Reviewing a minibinder against a Saccharophagus degradans ribosomal subunit interface protein

The binder covered a largely helical face of the ribosomal subunit interface protein from Saccharophagus degradans, where nonpolar side chains lay among glutamates and other polar residues. It was a 77-residue minibinder that met this surface mainly through its third helix. All structures and binding effects described here were computed rather than measured.

Target sequence: MIVSIAFRDSAEDAALRYTVAAECMSFARVNDTITRIEVAFRQSDIAPTQIAHCHIAIYLSNQTKVDCSAQHCSEEAAFYLAVEYALNKLFRLQTVKKRTRNGVKSLA

Starting binder, the first working design: SFEASLRLLREGARADPSPEFRRMADLYIRIARRRARGEEDEDDDEDLYEFFRLNFRIRRRWRHRNPESLPILDALV

Predicted starting complex, target first:
Amino acid sequence: MIVSIAFRDSAEDAALRYTVAAECMSFARVNDTITRIEVAFRQSDIAPTQIAHCHIAIYLSNQTKVDCSAQHCSEEAAFYLAVEYALNKLFRLQTVKKRTRNGVKSLA
Amino acid sequence: SFEASLRLLREGARADPSPEFRRMADLYIRIARRRARGEEDEDDDEDLYEFFRLNFRIRRRWRHRNPESLPILDALV
């Protein structure tokens, strides 16, 4: 599994980079088909708010891609909120696949 | 083993007596018992989602407060 972390239009933060990498390794235990995770941080240029943006892209072995974004007052908070959104999307995708396979049974 | 996991849950509860940790622990036990009985279904998926969601929230807190305990969370997943 490959993890890439980018600070776009924001200052490099080595401590945050380490934390994000560690969490991505733990995140991969949620779903063993994950092949790559891309995390990108961006700071808002819009005054008066200091809003951090985090985008997470998760690539699965079946070539499915899950994208999510979150905003918060700090990059770390935005990352964890994006993780929650990513978890939701992954589990909803799994639920949809189960319902599609079993849909004929449930119409009886 | 499940008994080893129960010991980890007790150790974690001593480190973090929060309602969030207790909820995550209850979910872990519920999932494990259901699987031991062979009763896996859509409720298992919803419980797994909530378990991981709480796990990540607790991990964030422990990274700041007691990072030495993080292996407990790793062992539960």

The first mutant was R59K. Binder R59, on helix 3, lay against target E23, formed a salt bridge with it and hydrogen-bonded to target S26. In predicted binding, the working design held a large advantage. The mutant could not be placed on the target with confidence, suggesting that positive charge alone was insufficient in this background.

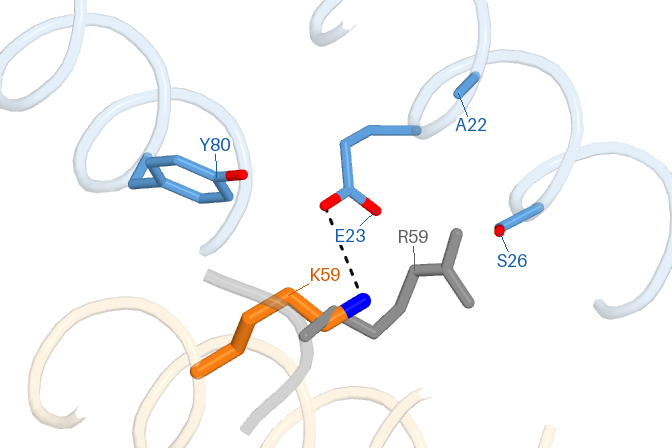
R59K near target E23 and S26, with the old side chain gray, the new one orange and target residues blue. The close-ups each come from a single predicted structure, whose polar contacts are dashed; the text counts only contacts that most of the models share.

R59S put a small, neutral side chain in place of the same link to target E23 and S26. The binder was predicted to hold the target far less tightly. No reliable pose emerged, perhaps because serine had neither the reach nor the charge to pair with the glutamate. R59 stayed.

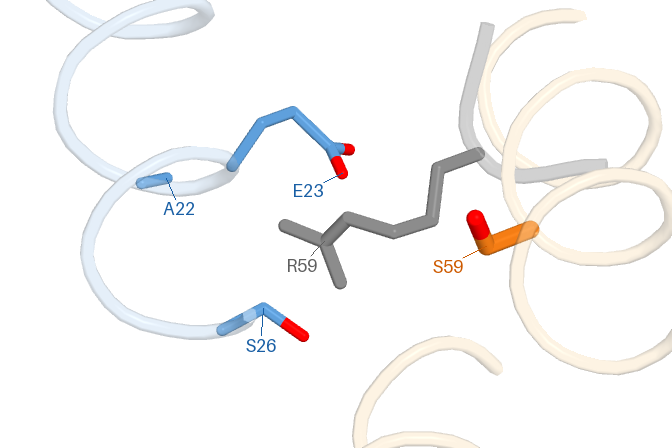
R59S beside target A22, E23 and S26.

F52M replaced a helix 3 ring that rested on target V30, L87 and F91. The computed consequence was roughly preserved binding, and F52 was kept. Methionine met target F27, V30 and N31 in a shifted pose. Binder Y49 and H64 lost contacts, while binder E42 and D43 gained salt bridges to target R101 and K98, so the changes may have cancelled.

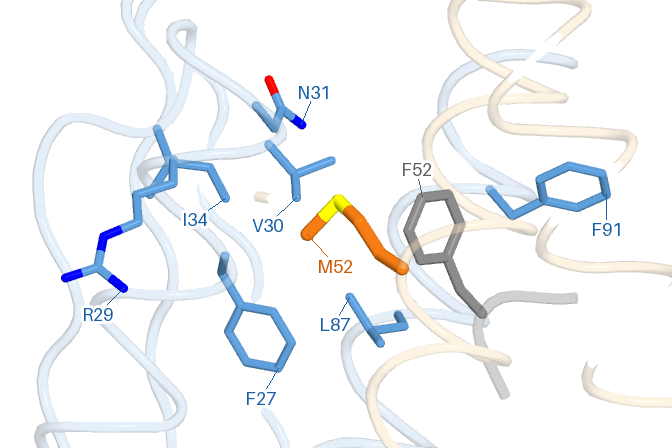
F52M among target F27, V30, N31, L87 and F91.

N55F placed a ring at a helix 3 position with no lasting target contact. Modelled binding moved upward, and this mutant became the working design. F55 only grazed target S26, while binder F52 gained contact with target R29. The ring may have helped by settling its neighbour, since its own contact explained little.

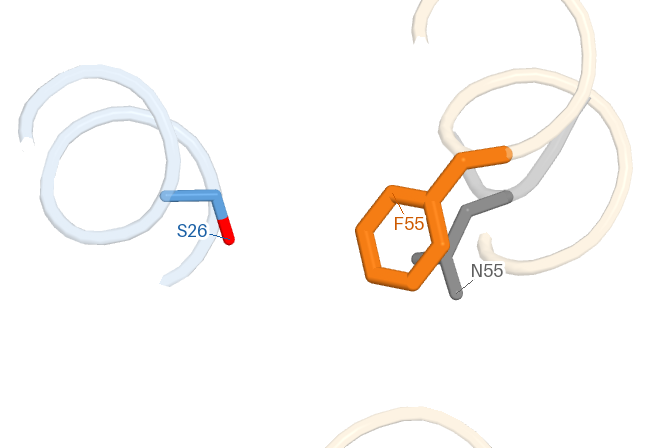
N55F next to target S26.

R60H changed a helix 3 arginine that now leaned on target Y80. The target was predicted to find this mutant a tighter partner, and H60 was carried forward. Histidine touched both E76 and Y80 of the target, and binder E46 replaced binder L48 against target F91. A compact ring plausibly fitted beside the tyrosine better than a long, flexible chain.

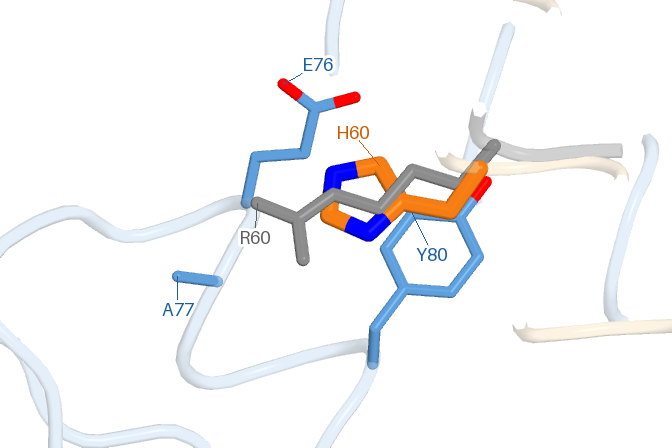
R60H with target E76, A77 and Y80.

The next mutant combined R59K with R65E on helix 3. R59 held its bonds to target E23 and S26, while R65 had no regular partner on the target. The pair brought a predicted gain in complex formation, and both were adopted. Lysine kept those bonds and also nestled against E23, binder F55 settled onto target S26, and E65 stayed out of the interface. Since R59K alone had fared badly, its effect probably depended on F55, H60 or E65, and neither new mutation could take sole credit.

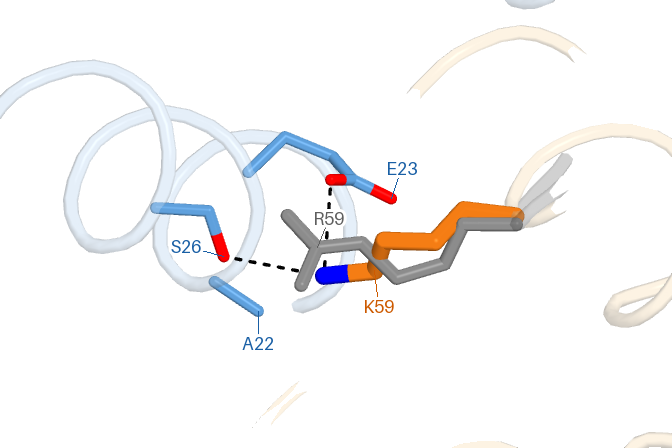
R59K beside target A22, E23 and S26.

R63Y came with L76M. R63, on helix 3, touched target T19, paired with E23 and hydrogen-bonded to Y80, while binder L76, on helix 4, made no stable target contact. The predicted comparison strongly favored the working design, which was retained. Y63 merely brushed target T19 and E76, M76 found no partner, and binder F55 left target S26. Losing arginine's charge and bonds was the likeliest cause, though it was not isolated.

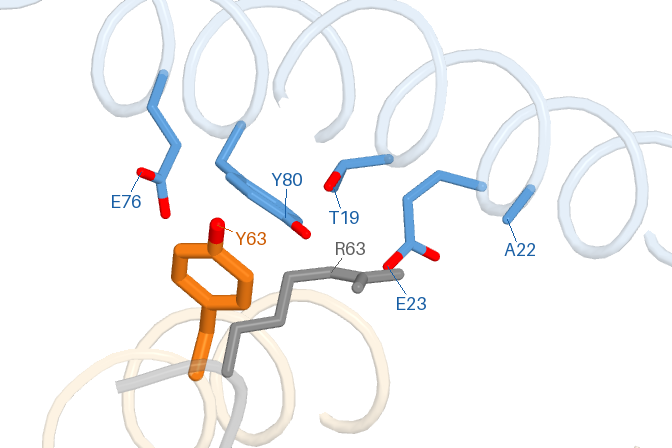
R63Y near target T19, E23, E76 and Y80.

E46D and F52Y altered helix 3 where E46 touched target F91 and F52 touched target R29, V30 and L87. This mutant was expected to bind about as tightly as the working design and was set aside. The pose shifted, the shorter D46 lost contact, and binder F55 came off target S26. Y52 covered target V30, L87 and F91, and binder L48 also reached F91, which may have made up the difference.

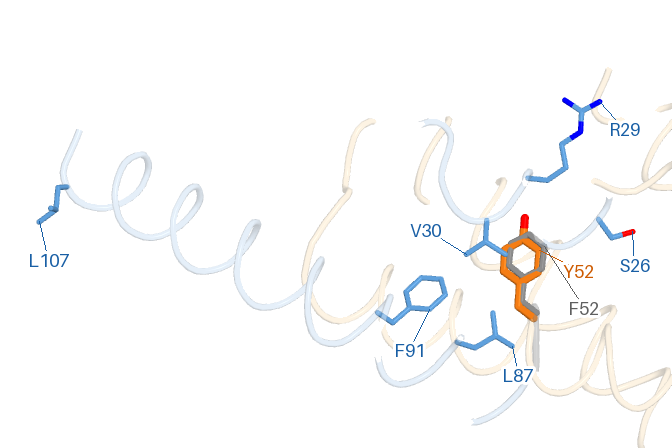
F52Y among target R29, V30, L87 and F91.

R53A trimmed a helix 3 side chain that lay against target E84. The modelled result was essentially preserved binding, and R53 remained. Alanine only skimmed target L87, suggesting that the arginine's contact had contributed little despite the opposite charges.

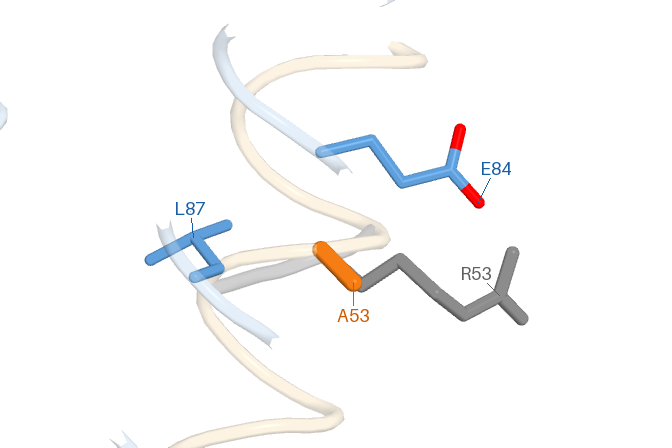
R53A with target E84 and L87.

Y49F removed the hydroxyl from a helix 3 ring seated on target L87, N88 and F91. Predicted binding moved neither clearly up nor down, so Y49 stayed. Phenylalanine met the same residues, implying that the ring did the work in this pose.

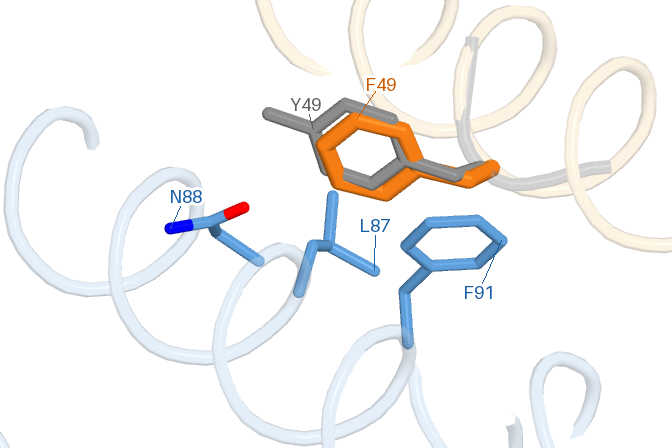
Y49F against target L87, N88 and F91.

F52V and F56Y changed neighbouring rings on helix 3. F52 contacted target R29, V30 and L87, and F56 sat among target E23, S26, F27, V83 and L87. The prediction made this mutant a far looser partner, and it was dropped. It had no dependable pose. Valine may have left a gap, or the added hydroxyl may have suited the nonpolar surroundings poorly, but the effects could not be separated.

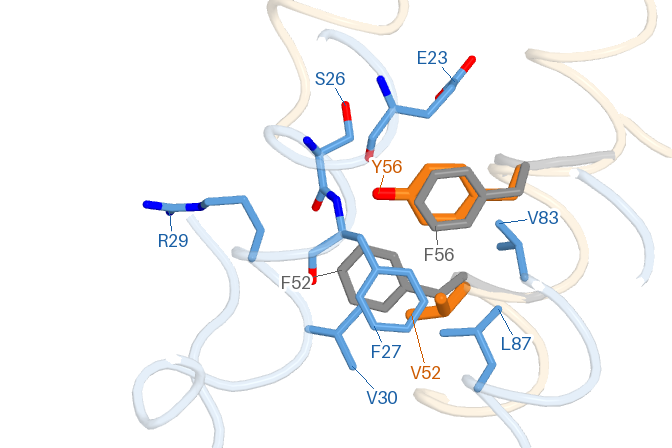
F52V and F56Y laid onto the earlier design's pose, near target F27, R29, V30, V83 and L87.

D45Y replaced a helix 3 aspartate that touched target F91 and formed a salt bridge with target K98. It made little difference to computed complex formation and was not kept. Tyrosine instead lay on target R99 and hydrogen-bonded to the backbone of T100, while binder Y28 reached target L107. The new contacts apparently just compensated for the old.

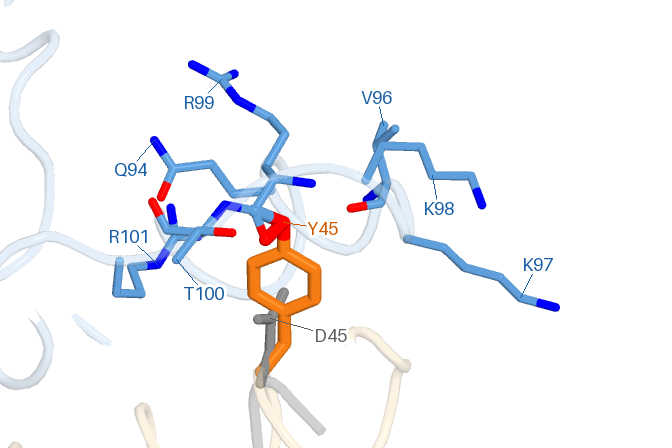
D45Y near target K98, R99 and T100.

F56N put a small amide where the binder's ring had met target E23, S26, F27, V83 and L87. The working design had a wide advantage in predicted binding and stood. No convincing placement was found for the mutant, consistent with F56 serving as a hydrophobic anchor that asparagine could not replace.

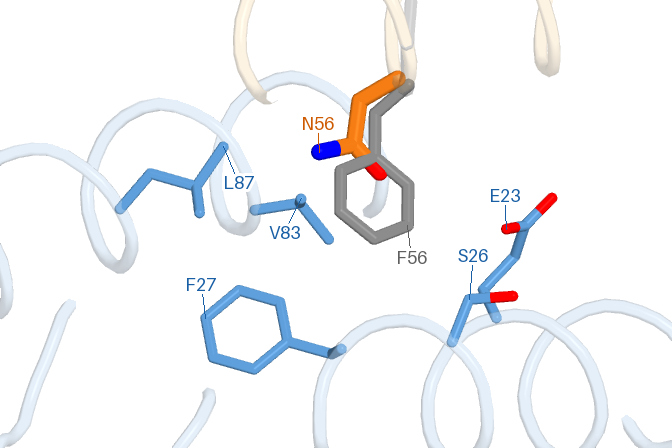
F56N laid onto the earlier design's pose, with target E23, S26, F27, V83 and L87.

K59R and H60R restored two starting arginines. K59 had engaged target E23 and S26, and H60 had touched target E76 and Y80. Following these mutations, the binder was predicted to bind much less tightly, so K59 and H60 stayed. In a shifted pose, R59 kept the polar bonds but lost the close fit against E23, R60 touched only Y80, and binder F55 left S26. Snug packing seemed to matter beyond the bonds themselves.

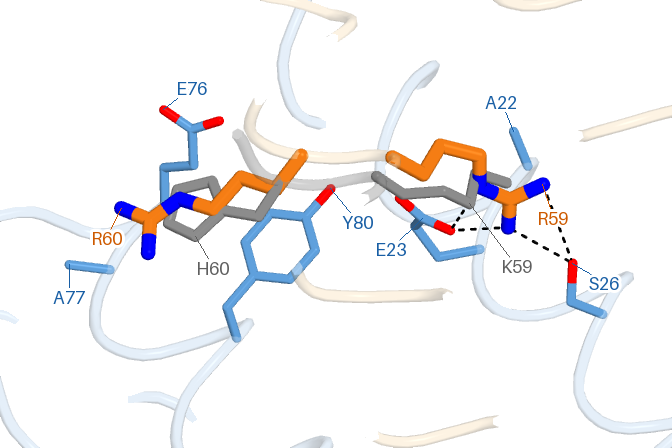
K59R and H60R with target E23, S26, E76 and Y80.

D41Q neutralized a binder loop residue that only just reached target K98. The predicted consequence was largely preserved binding, and D41 was retained. Although the pose moved, glutamine stayed at the fringe of K98, so charge here probably mattered little.

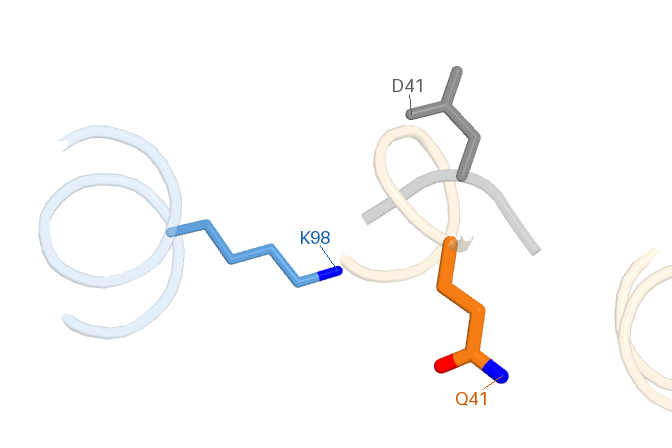
D41Q beside target K98.

F56Y was next paired with H60N. F56 occupied the patch around target F27, V83 and L87, and H60 rested on target E76 and Y80. Modelled binding moved sharply downward, and neither was kept. Y56 hydrogen-bonded to target E23 but left L87, and N60 bonded to the backbone of target A77 but left E76. Binder F52 traded target R29 and L87 for F27, and binder F55 lost target S26. The added hydrogen bonds apparently did not repay the disturbed packing.

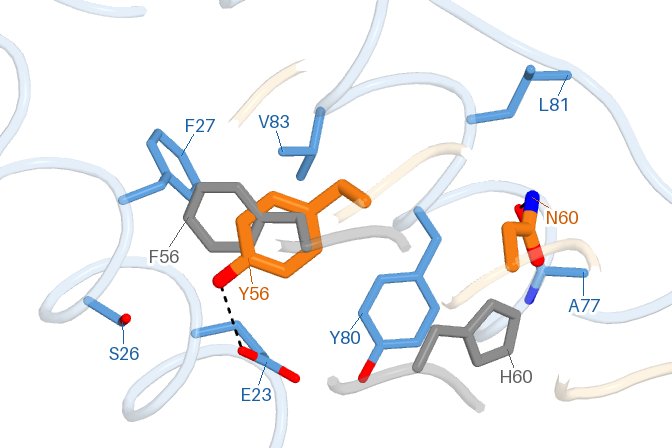
F56Y and H60N among target E23, F27, A77, Y80 and V83.

E42M and D45V replaced two acids early in helix 3. E42 lightly touched target K98 and N102, while D45 met target F91 and paired with K98. The target was predicted to find this mutant a tighter partner, and both mutations were adopted. The pose shifted, with M42 lying on target T95 and K98, and V45 on target F91, Q94 and K98. Nonpolar contact, probably along the lysine's carbon chain, seemed to outweigh the lost salt bridge, though neither mutation was tested alone.

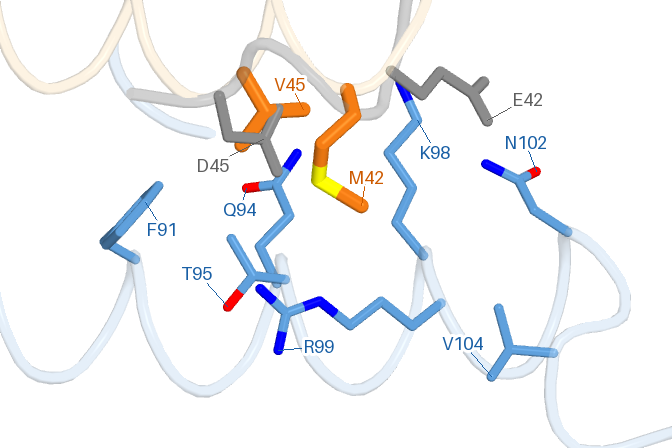
E42M and D45V near target F91, Q94, T95 and K98.

That mutant was the best design overall, carrying E42M, D45V, N55F, R59K, R60H and R65E. Its predicted binding was far better than that of the start, and its interface was modelled with confidence.

Final binder: SFEASLRLLREGARADPSPEFRRMADLYIRIARRRARGEEDMDDVEDLYEFFRLFFRIKHRWRHENPESLPILDALV

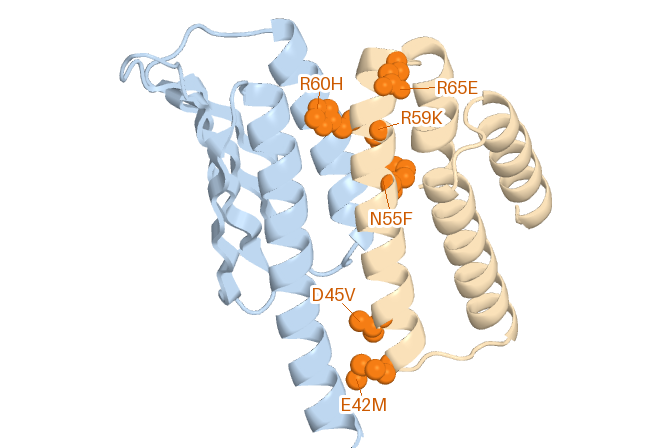
The whole final complex, with the target pale blue, the binder pale orange and side chains that differ from the start as orange spheres.

The predictions favored a binder helix with an aromatic centre. Binder F56 covered target F27 and V83, and every mutant that replaced it fared far worse, although tyrosine was only tried alongside other mutations. Binder Y49 and F52 covered target V30 and L87, with Y49 also reaching F91 and, in the final pose, hydrogen-bonding to Q94. Position 49 had earlier accepted phenylalanine, and position 52 accepted methionine or, with E46D, tyrosine, suggesting a need for bulk more than for a particular residue. Phenylalanine was also preferred to asparagine at 55, beside target S26.

On one side of that centre, the predictions favored nonpolar M42 and V45 together against the target stretch from F91 to K98. On the other, they favored a compact H60 against target E76 and Y80, with positive K59 and R63 paired to target E23, though lysine succeeded only in the later background. Changes at binder positions 41 and 53 made little difference. The results argued against small polar residues at 56 or 59, probably against removing the charge at 63, and against giving up close packing to add hydrogen bonds.